# Replacements in an antibody Fv modelled against ribosomal protein uL22

The starting design was an antibody Fv set against large ribosomal subunit protein uL22 from Fokinia, mostly through its heavy chain. The structures and effects described here are computed predictions, plausible but untested.

Target sequence: MQNKIAVAKSAPIKTSAFKASLVLSLVRGLDVHAALLQLQFSRKKIAYDVHKLVRSAIANAEHNCNMDVDRLYISKILVNHAFYLKRFMPRAKGRANRIMKPFSRICLELSERQI

Starting design: VH: EVQLVQSGAEVKKPGSSVKVSCKASGYDSNFLRTHWVRQAPGQGLEWIGYITIESGVKKYAQKFQGRVTLTSDKSTSTAYMELSSLRSEDTAVYYCARRRGGEFGFGVWGQGTTVTVSS VL: DIQMTQSPSSLSASVGDRVTITCRASEHIDGYFSWYQQKPGKVPKLLIYNAKYLAEGVPSRFSGSGSGTDFTLTISSLQPEDVATYYCQHLLDYPLTFGQGTRLEIK

Structure prediction before any mutation:
């Protein structure tokens, strides 16, 4: 098709942007079938979230953008920091540790291959 | 690796219907288009249509519009082709087929289902 | 609809011969094109995808060429196991039509 793109954005995911970016690099530029396969066999916990996002993007591309799923590839995939959750852990002698749990958002774009 | 396994041979009378199944095995097979192709005895290959198992999105060749119905069951990863008002010229081997990755060509084929329409 | 016309309809050649089969599209289809081999009693097998690339497991004696409207399948040195009917197909737009086939036999 022409210059169609399909976009999908995740809910916040408990991971750092750096850890997420390692998994995203495995699938950037791949056909959607190859990307799903790569993510299915990845040992990283975030691969499940990315796999789910890719499936959502495929559905969006076919239903809302009338794209040919047989031509789809991941043309862009990005991760950004979303927020931290603060935690306190009480310690002996009245000291407390502050724990910051990072959350990130992932955005991907699907495009159709051209020859 | 995706494999496509089809239902067994059918013998049908003119005017009846046939429903052929194509089960896709392999990870995430529901998200790719399953194409249907037939071949009458001694004849060439003829494209019938496609369906995406997950979404149910489908398209038919004009020749088959009104007589063919493509459906799917995403829980079993199975596509179905139903052809109604059968005639003797519908006697053929019916294949399901898929593209492999980004290749423009059908790299994966089912084993074929022979449908014989005779009185 | 895009029509695919193969030439010749049938062909006899000797083992070791160079064999050429052609396919013409009624419209420009660029490289959205494939070749298939079908041996008697077997399912079709993809030989060439994207007009020029060998599918996995296809012997290197097979090659594909062409773009636009005129496409060629070449077997550099015919072998006995190459007895089959060969089909071309376009994959530019729906319907994805096939050529009528070329039957290849050994003399």
């Amino acid at each position: 098709m022409q210059n169609k793109i399909a976009v999908a954005k995740s809910a916040p995911i408990k991971t750092s942007a750096f850890k997420a970016s390692l998994v995203l690099s495995l699938v950037r530029g791949l056909d959607v079938h190859a990307a799903l396969l790569q993510l299915q066999f990845s040992r990283k916990k975030i691969a499940y979230d990315v796999h789910k996002l890719v499936r959502s993007a495929i559905a969006n591309a076919e239903h809302n953008c009338n794209m040919d799923v047989d031509r789809l590839y991941i043309s862009k995939i990005l991760v950004n920091h979303a927020f931290y959750l603060k935690r306190f852990m009480p310690r002996a002698k009245g000291r407390a540790n502050r724990i910051m749990k990072p959350f990130s958002r992932i955005c991907l774009e699907l495009s159709e291959r051209q020859i | 690796e995706v494999q496509l396994v089809q239902s067994g041979a059918e013998v049908k009378k003119p005017g009846s219907s046939v429903k052929v199944s194509c089960k896709a095995s392999g990870y995430d097979s529901n998200f790719l288009r399953t194409h249907w192709v037939r071949q009458a005895p001694g004849q060439g290959l003829e494209w019938i249509g496609y369906i995406t198992i997950e979404s149910g999105v489908k398209k038919y060749a004009q020749k088959f519009q009104g007589r063919v119905t493509l459906t799917s069951d995403k829980s079993t990863s199975t596509a179905y082709m139903e052809l109604s008002s059968l005639r003797s010229e519908d006697t053929a081997v019916y294949y399901c087929a898929r593209r492999r990755g980004g290749e423009f060509g059908f790299g994966v084929w089912g084993q074929g289902t022979t449908v014989t329409v005779s009185s | 609809d895009i029509q695919m016309t193969q030439s010749p309809s049938s062909l006899s050649a000797s083992v070791g011969d160079r064999v050429t089969i052609t396919c013409r599209a009624s419209e420009h289809i660029d490289g959205y094109f494939s070749w298939y081999q079908q041996k008697p009693g077997k399912v079709p097998k993809l030989l060439i995808y994207n007009a020029k690339y060998l599918a996995e497991g296809v012997p290197s004696r097979f090659s594909g060429s062409g773009s636009g409207t005129d496409f060629t399948l070449t077997i550099s040195s015919l072998q006995p196991e190459d007895v089959a009917t060969y089909y071309c197909q376009h994959l530019l737009d729906y319907p994805l039509t096939f050529g009528q086939g070329t039957r290849l036999e050994i003399k």

Numbering is sequential along each chain. Heavy-chain CDR-H1 lay across target helix residues His33, Leu36, Arg55 and Ile58 and reached the loop at Asp68 to Asp70, while CDR-H2 met target Glu62. CDR-H3 and the light chain covered target Arg71 and Ile115. Each design was compared with the parent, meaning the best design up to that point.

## 1. Heavy-chain Phe31Asp

With Phe31Asp in CDR-H1, predicted affinity stayed put, and the parent was kept. Like the phenylalanine, the aspartate rested against target Arg55 and Ile58. It added a salt bridge to Arg55, but heavy-chain Asp28 lost touch with target Leu36, so gains and losses may have cancelled.

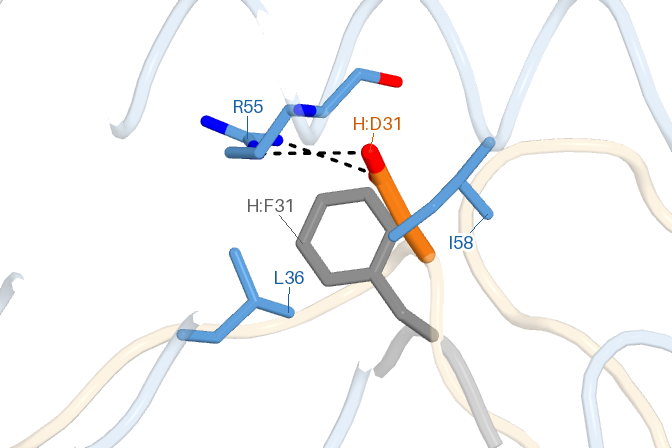
Heavy-chain Phe31Asp, with the old side chain gray, the new one orange, and target Leu36, Arg55 and Ile58 blue. These views use one predicted model apiece and draw its polar contacts as dashes; the discussion ignores those that don't recur across predictions.

## 2. Heavy-chain Arg33Asn + Thr52Pro

In short, the prediction for Arg33Asn + Thr52Pro was far worse. Heavy-chain Arg33 had formed salt bridges with target Glu62 and Asp68, and Thr52 had hydrogen-bonded to Glu62. The pair removed both a charge and a hydroxyl from this acidic patch, and no reliable binding pose emerged.

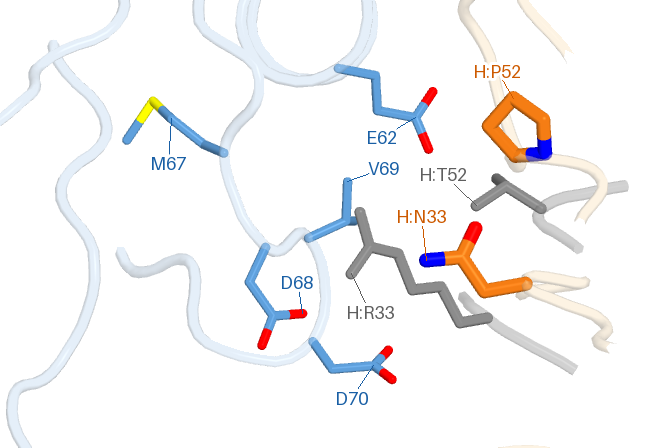
Heavy-chain Arg33Asn + Thr52Pro by target Glu62, Asp68, Val69 and Asp70.

## 3. Heavy-chain Thr52Trp + light-chain Gly31Ala

Introducing Thr52Trp + Gly31Ala sharply lowered predicted affinity, leaving the Fv's placement uncertain. A bulky ring replaced the hydroxyl bonded to target Glu62, whereas light-chain Gly31 in CDR-L1 had only grazed target Ile115. The tryptophan was the likelier cause, though it was not tested alone.

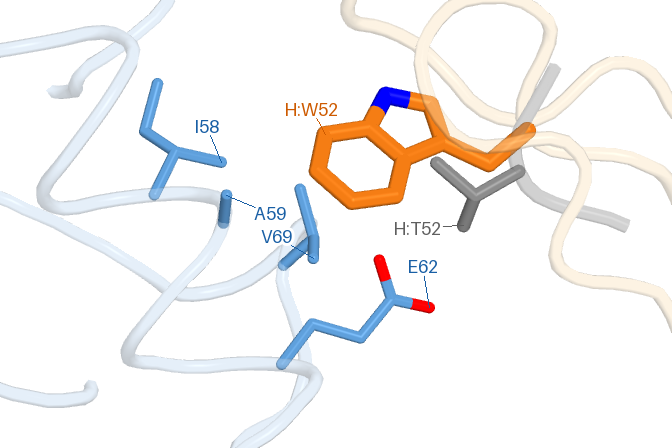
Heavy-chain Thr52Trp among target Ile58, Ala59, Glu62 and Val69.

## 4. Heavy-chain Thr52Ala + Gly102His

Versus the parent, Thr52Ala + Gly102His was predicted to be a much weaker binder, again without a dependable pose. Alanine could not supply the hydrogen bond to target Glu62, and histidine added bulk where CDR-H3 had just brushed target Asp31. Either could have been responsible.

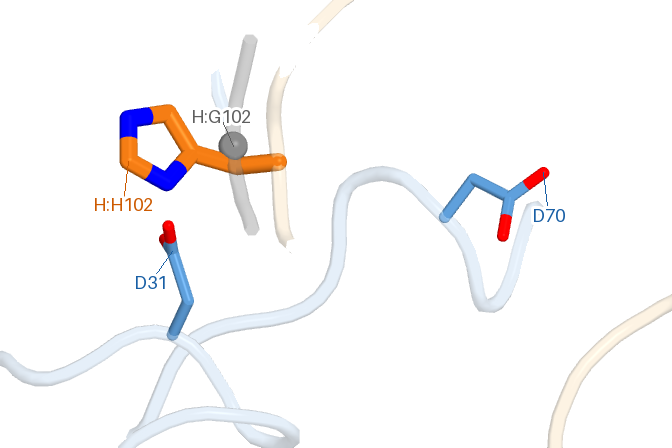
Heavy-chain Gly102His near target Asp31 and Asp70.

## 5. Heavy-chain Asp28Trp

Modelled binding after Asp28Trp improved, and this design became the parent. The CDR-H1 aspartate had touched target Leu36 and hydrogen-bonded to His51. Tryptophan kept both interactions, spread over target Gln40 and Arg55, and hydrogen-bonded to Gln40. Wider coverage may have helped, as may removing a charge from beside the leucine.

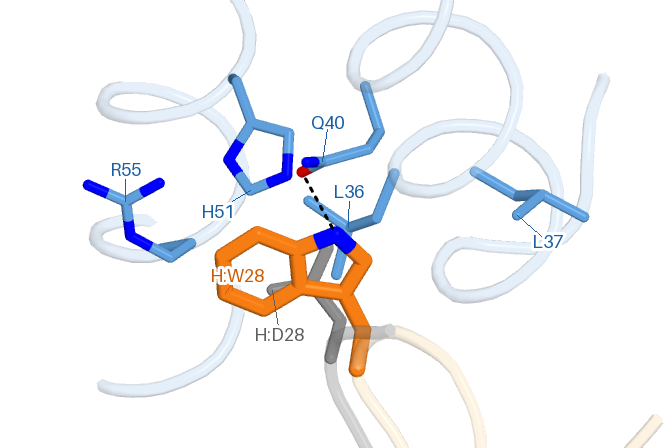
Heavy-chain Asp28Trp with target Leu36, Leu37, Gln40, His51 and Arg55.

## 6. Heavy-chain Trp28Met

In the case of Trp28Met, expected affinity held level, and tryptophan stayed. Methionine retained only the contact with target Leu36, while light-chain Asn50 settled against target Ile115. Tryptophan's hydrogen bonds thus looked dispensable, suggesting that an uncharged side chain here mattered more.

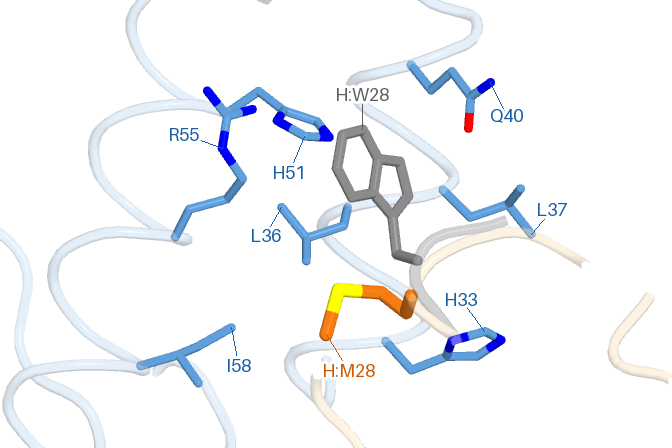
Heavy-chain Trp28Met with target His33, Leu36, Gln40, His51 and their neighbours.

## 7. Heavy-chain Gly101Ala

Summed up in a word, the prediction for Gly101Ala was neutral, so it was not adopted. This CDR-H3 glycine had skimmed target Asp31, His33 and Asp70, and alanine skimmed only Asp31. Heavy-chain Arg99 was no longer close to the like-charged target Arg71, but without evident benefit.

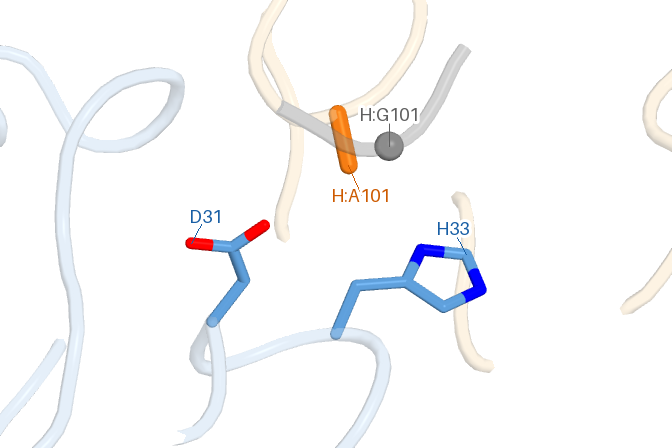
Heavy-chain Gly101Ala near target Asp31 and His33.

## 8. Heavy-chain Thr52His

Introducing Thr52His lowered computed affinity. Histidine still lay against target Glu62 but lost the hydrogen bond to it. Heavy-chain Tyr50 picked up such a bond, yet heavy-chain Arg33 loosened against target Asp68 and Asp70, and Trp28 lost its bond to target Gln40. Together with the proline, tryptophan and alanine designs, this suggested that the site suited threonine's compact shape and hydroxyl.

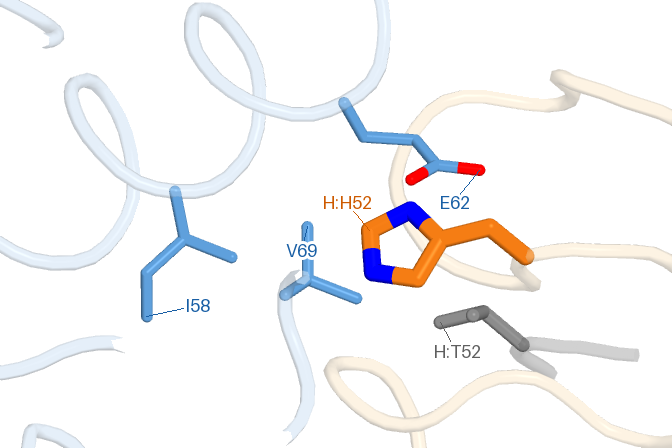
Heavy-chain Thr52His beside target Ile58, Glu62 and Val69.

## 9. Light-chain Leu92Ile

Against the parent, Leu92Ile was predicted to bind about equally well, and leucine was kept. Both residues hydrogen-bonded to target Arg71 through the CDR-L3 backbone, which probably made side-chain shape unimportant. A new contact between light-chain Asn50 and target Ile115 brought no clear gain.

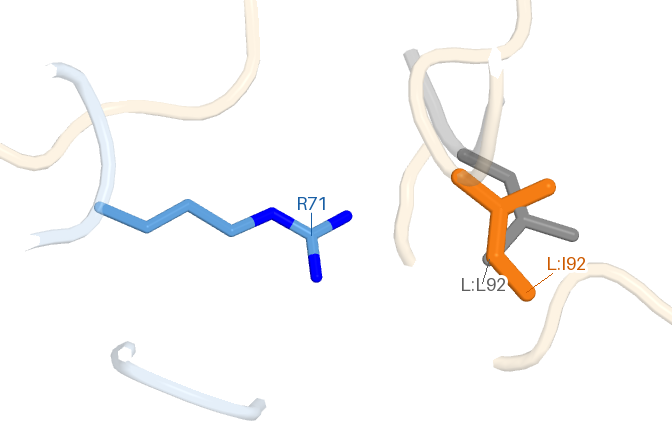
Light-chain Leu92Ile next to target Arg71.

## 10. Heavy-chain Trp28Thr + Arg33Lys

Predicted binding after Trp28Thr + Arg33Lys improved, and both were carried forward. Threonine gave up tryptophan's reach and sat against target His33 and Leu36. Lysine lost arginine's links to target Glu62 and Met67 but kept the Asp68 salt bridge and backbone bond to Asp70.

Nearby, heavy-chain Arg99 gained salt bridges to target Asp68 and Asp70, although heavy-chain His35 lost its bond to Asp70. Better charge pairing at this loop may explain the gain, which could not be assigned to either replacement alone.

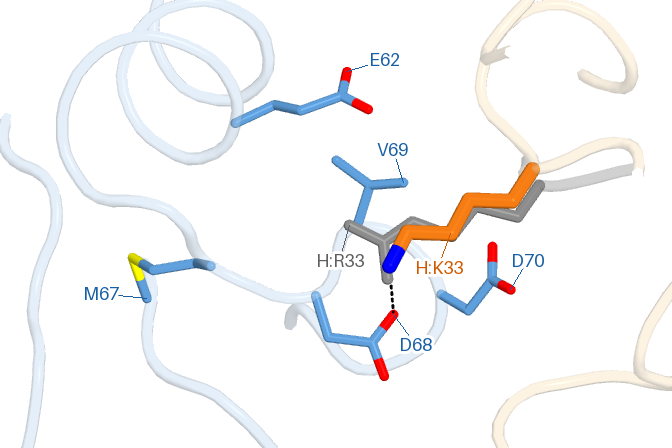
Heavy-chain Arg33Lys with target Glu62, Met67, Asp68, Val69 and Asp70.

## 11. Heavy-chain Leu32Arg

With Leu32Arg, expected affinity rose, giving a new parent. Arginine kept leucine's contact with target His33 and added a salt bridge to Asp70. Heavy-chain Ser29 gained a hydrogen bond to target His33, while heavy-chain Tyr27 left target Gln40. Extra positive charge at the acidic loop was the probable benefit.

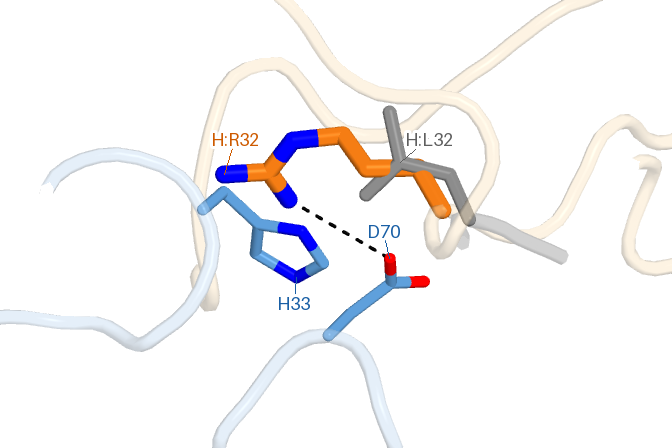
Heavy-chain Leu32Arg with target His33 and Asp70.

## 12. Heavy-chain Phe31Tyr + Gly102Glu

In a word, the modelled outcome of Phe31Tyr + Gly102Glu was worse. Tyrosine preserved the contacts with target Leu36, Arg55 and Ile58 and added a backbone bond to His33. Glutamate traded glycine's backbone bond to target Arg71 for a salt bridge to Arg113, but sat close to the like-charged target Asp31. Heavy-chain Arg99 also lost its bridge to target Asp70. These changes pointed to the glutamate without proving it.

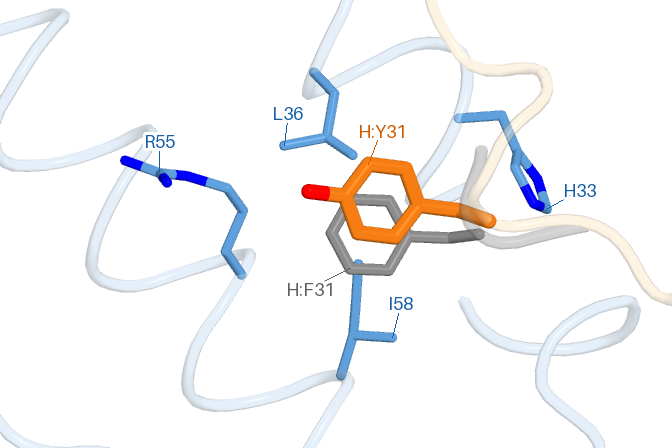
Heavy-chain Phe31Tyr against target His33, Leu36, Arg55 and Ile58.

## 13. Heavy-chain Phe31Gly + light-chain Asn50Trp

Introducing Phe31Gly + Asn50Trp greatly reduced predicted affinity, and no trustworthy pose was found. Glycine removed the side chain covering target Leu36, Arg55 and Ile58, something even aspartate had partly supplied. Tryptophan added bulk to CDR-L2, where asparagine had lightly touched target Ile115. Their effects could not be separated.

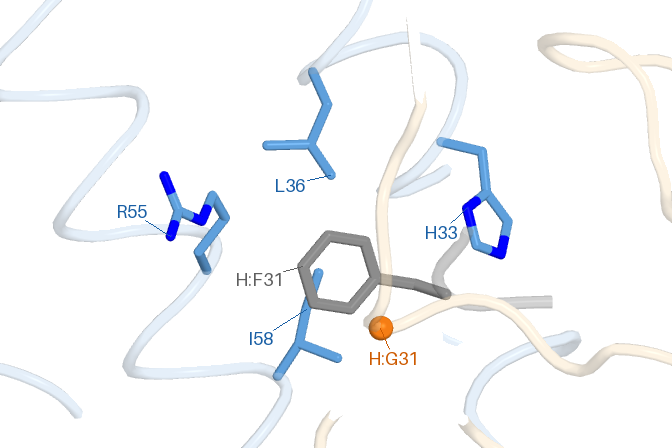
Heavy-chain Phe31Gly facing target His33, Leu36, Arg55 and Ile58.

## 14. Heavy-chain Glu54Tyr + Ser55Thr

Versus the parent, Glu54Tyr + Ser55Thr was predicted to be the stronger binder, and both were kept. Glutamate had made no steady contact, whereas tyrosine leaned on target Arg55. Threonine preserved serine's hydrogen bond to target Glu62, touched Ala59 and made a backbone bond to His63. Together they probably seated CDR-H2 more fully on the helix.

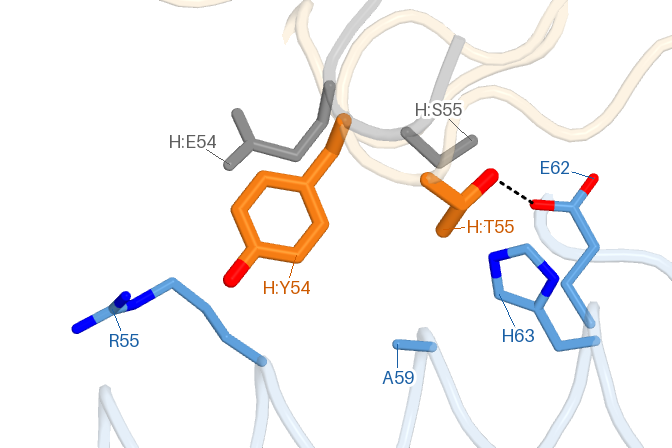
Heavy-chain Glu54Tyr + Ser55Thr along target Arg55, Ala59, Glu62 and His63.

## The final design

Design 14 was the best overall, with a confidently modelled interface and far better predicted binding than the start. It carried heavy-chain Asp28Thr + Leu32Arg + Arg33Lys + Glu54Tyr + Ser55Thr and the original light chain.

Final design: VH: EVQLVQSGAEVKKPGSSVKVSCKASGYTSNFRKTHWVRQAPGQGLEWIGYITIYTGVKKYAQKFQGRVTLTSDKSTSTAYMELSSLRSEDTAVYYCARRRGGEFGFGVWGQGTTVTVSS VL: DIQMTQSPSSLSASVGDRVTITCRASEHIDGYFSWYQQKPGKVPKLLIYNAKYLAEGVPSRFSGSGSGTDFTLTISSLQPEDVATYYCQHLLDYPLTFGQGTRLEIK

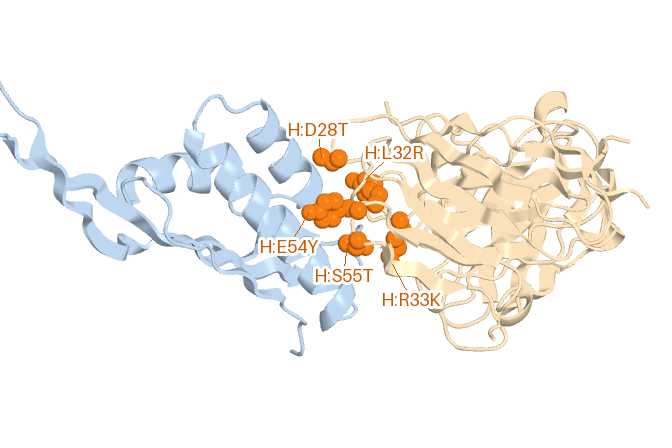
The final complex, with the target pale blue, the binder pale orange and side chains differing from the start as orange spheres.

## What the target wants

The predictions favored positive side chains at heavy-chain 32, 33 and 99, facing target Asp68 and Asp70, and small hydroxyl-bearing ones at 52 and 55, bonding to target Glu62. On the helices they favored an uncharged residue at heavy-chain 28. The best design also placed heavy-chain Phe31 over target Leu36, Arg55 and Ile58, and Tyr54 against Arg55. Heavy-chain Phe104 and light-chain Tyr32 covered target Ile115 but were never varied.

The clearest thing to avoid was replacing heavy-chain Thr52, since every design that did so was predicted to bind less well. Enlarging heavy-chain Gly102 or stripping heavy-chain 31 to glycine also looked risky, although that evidence came only from paired replacements.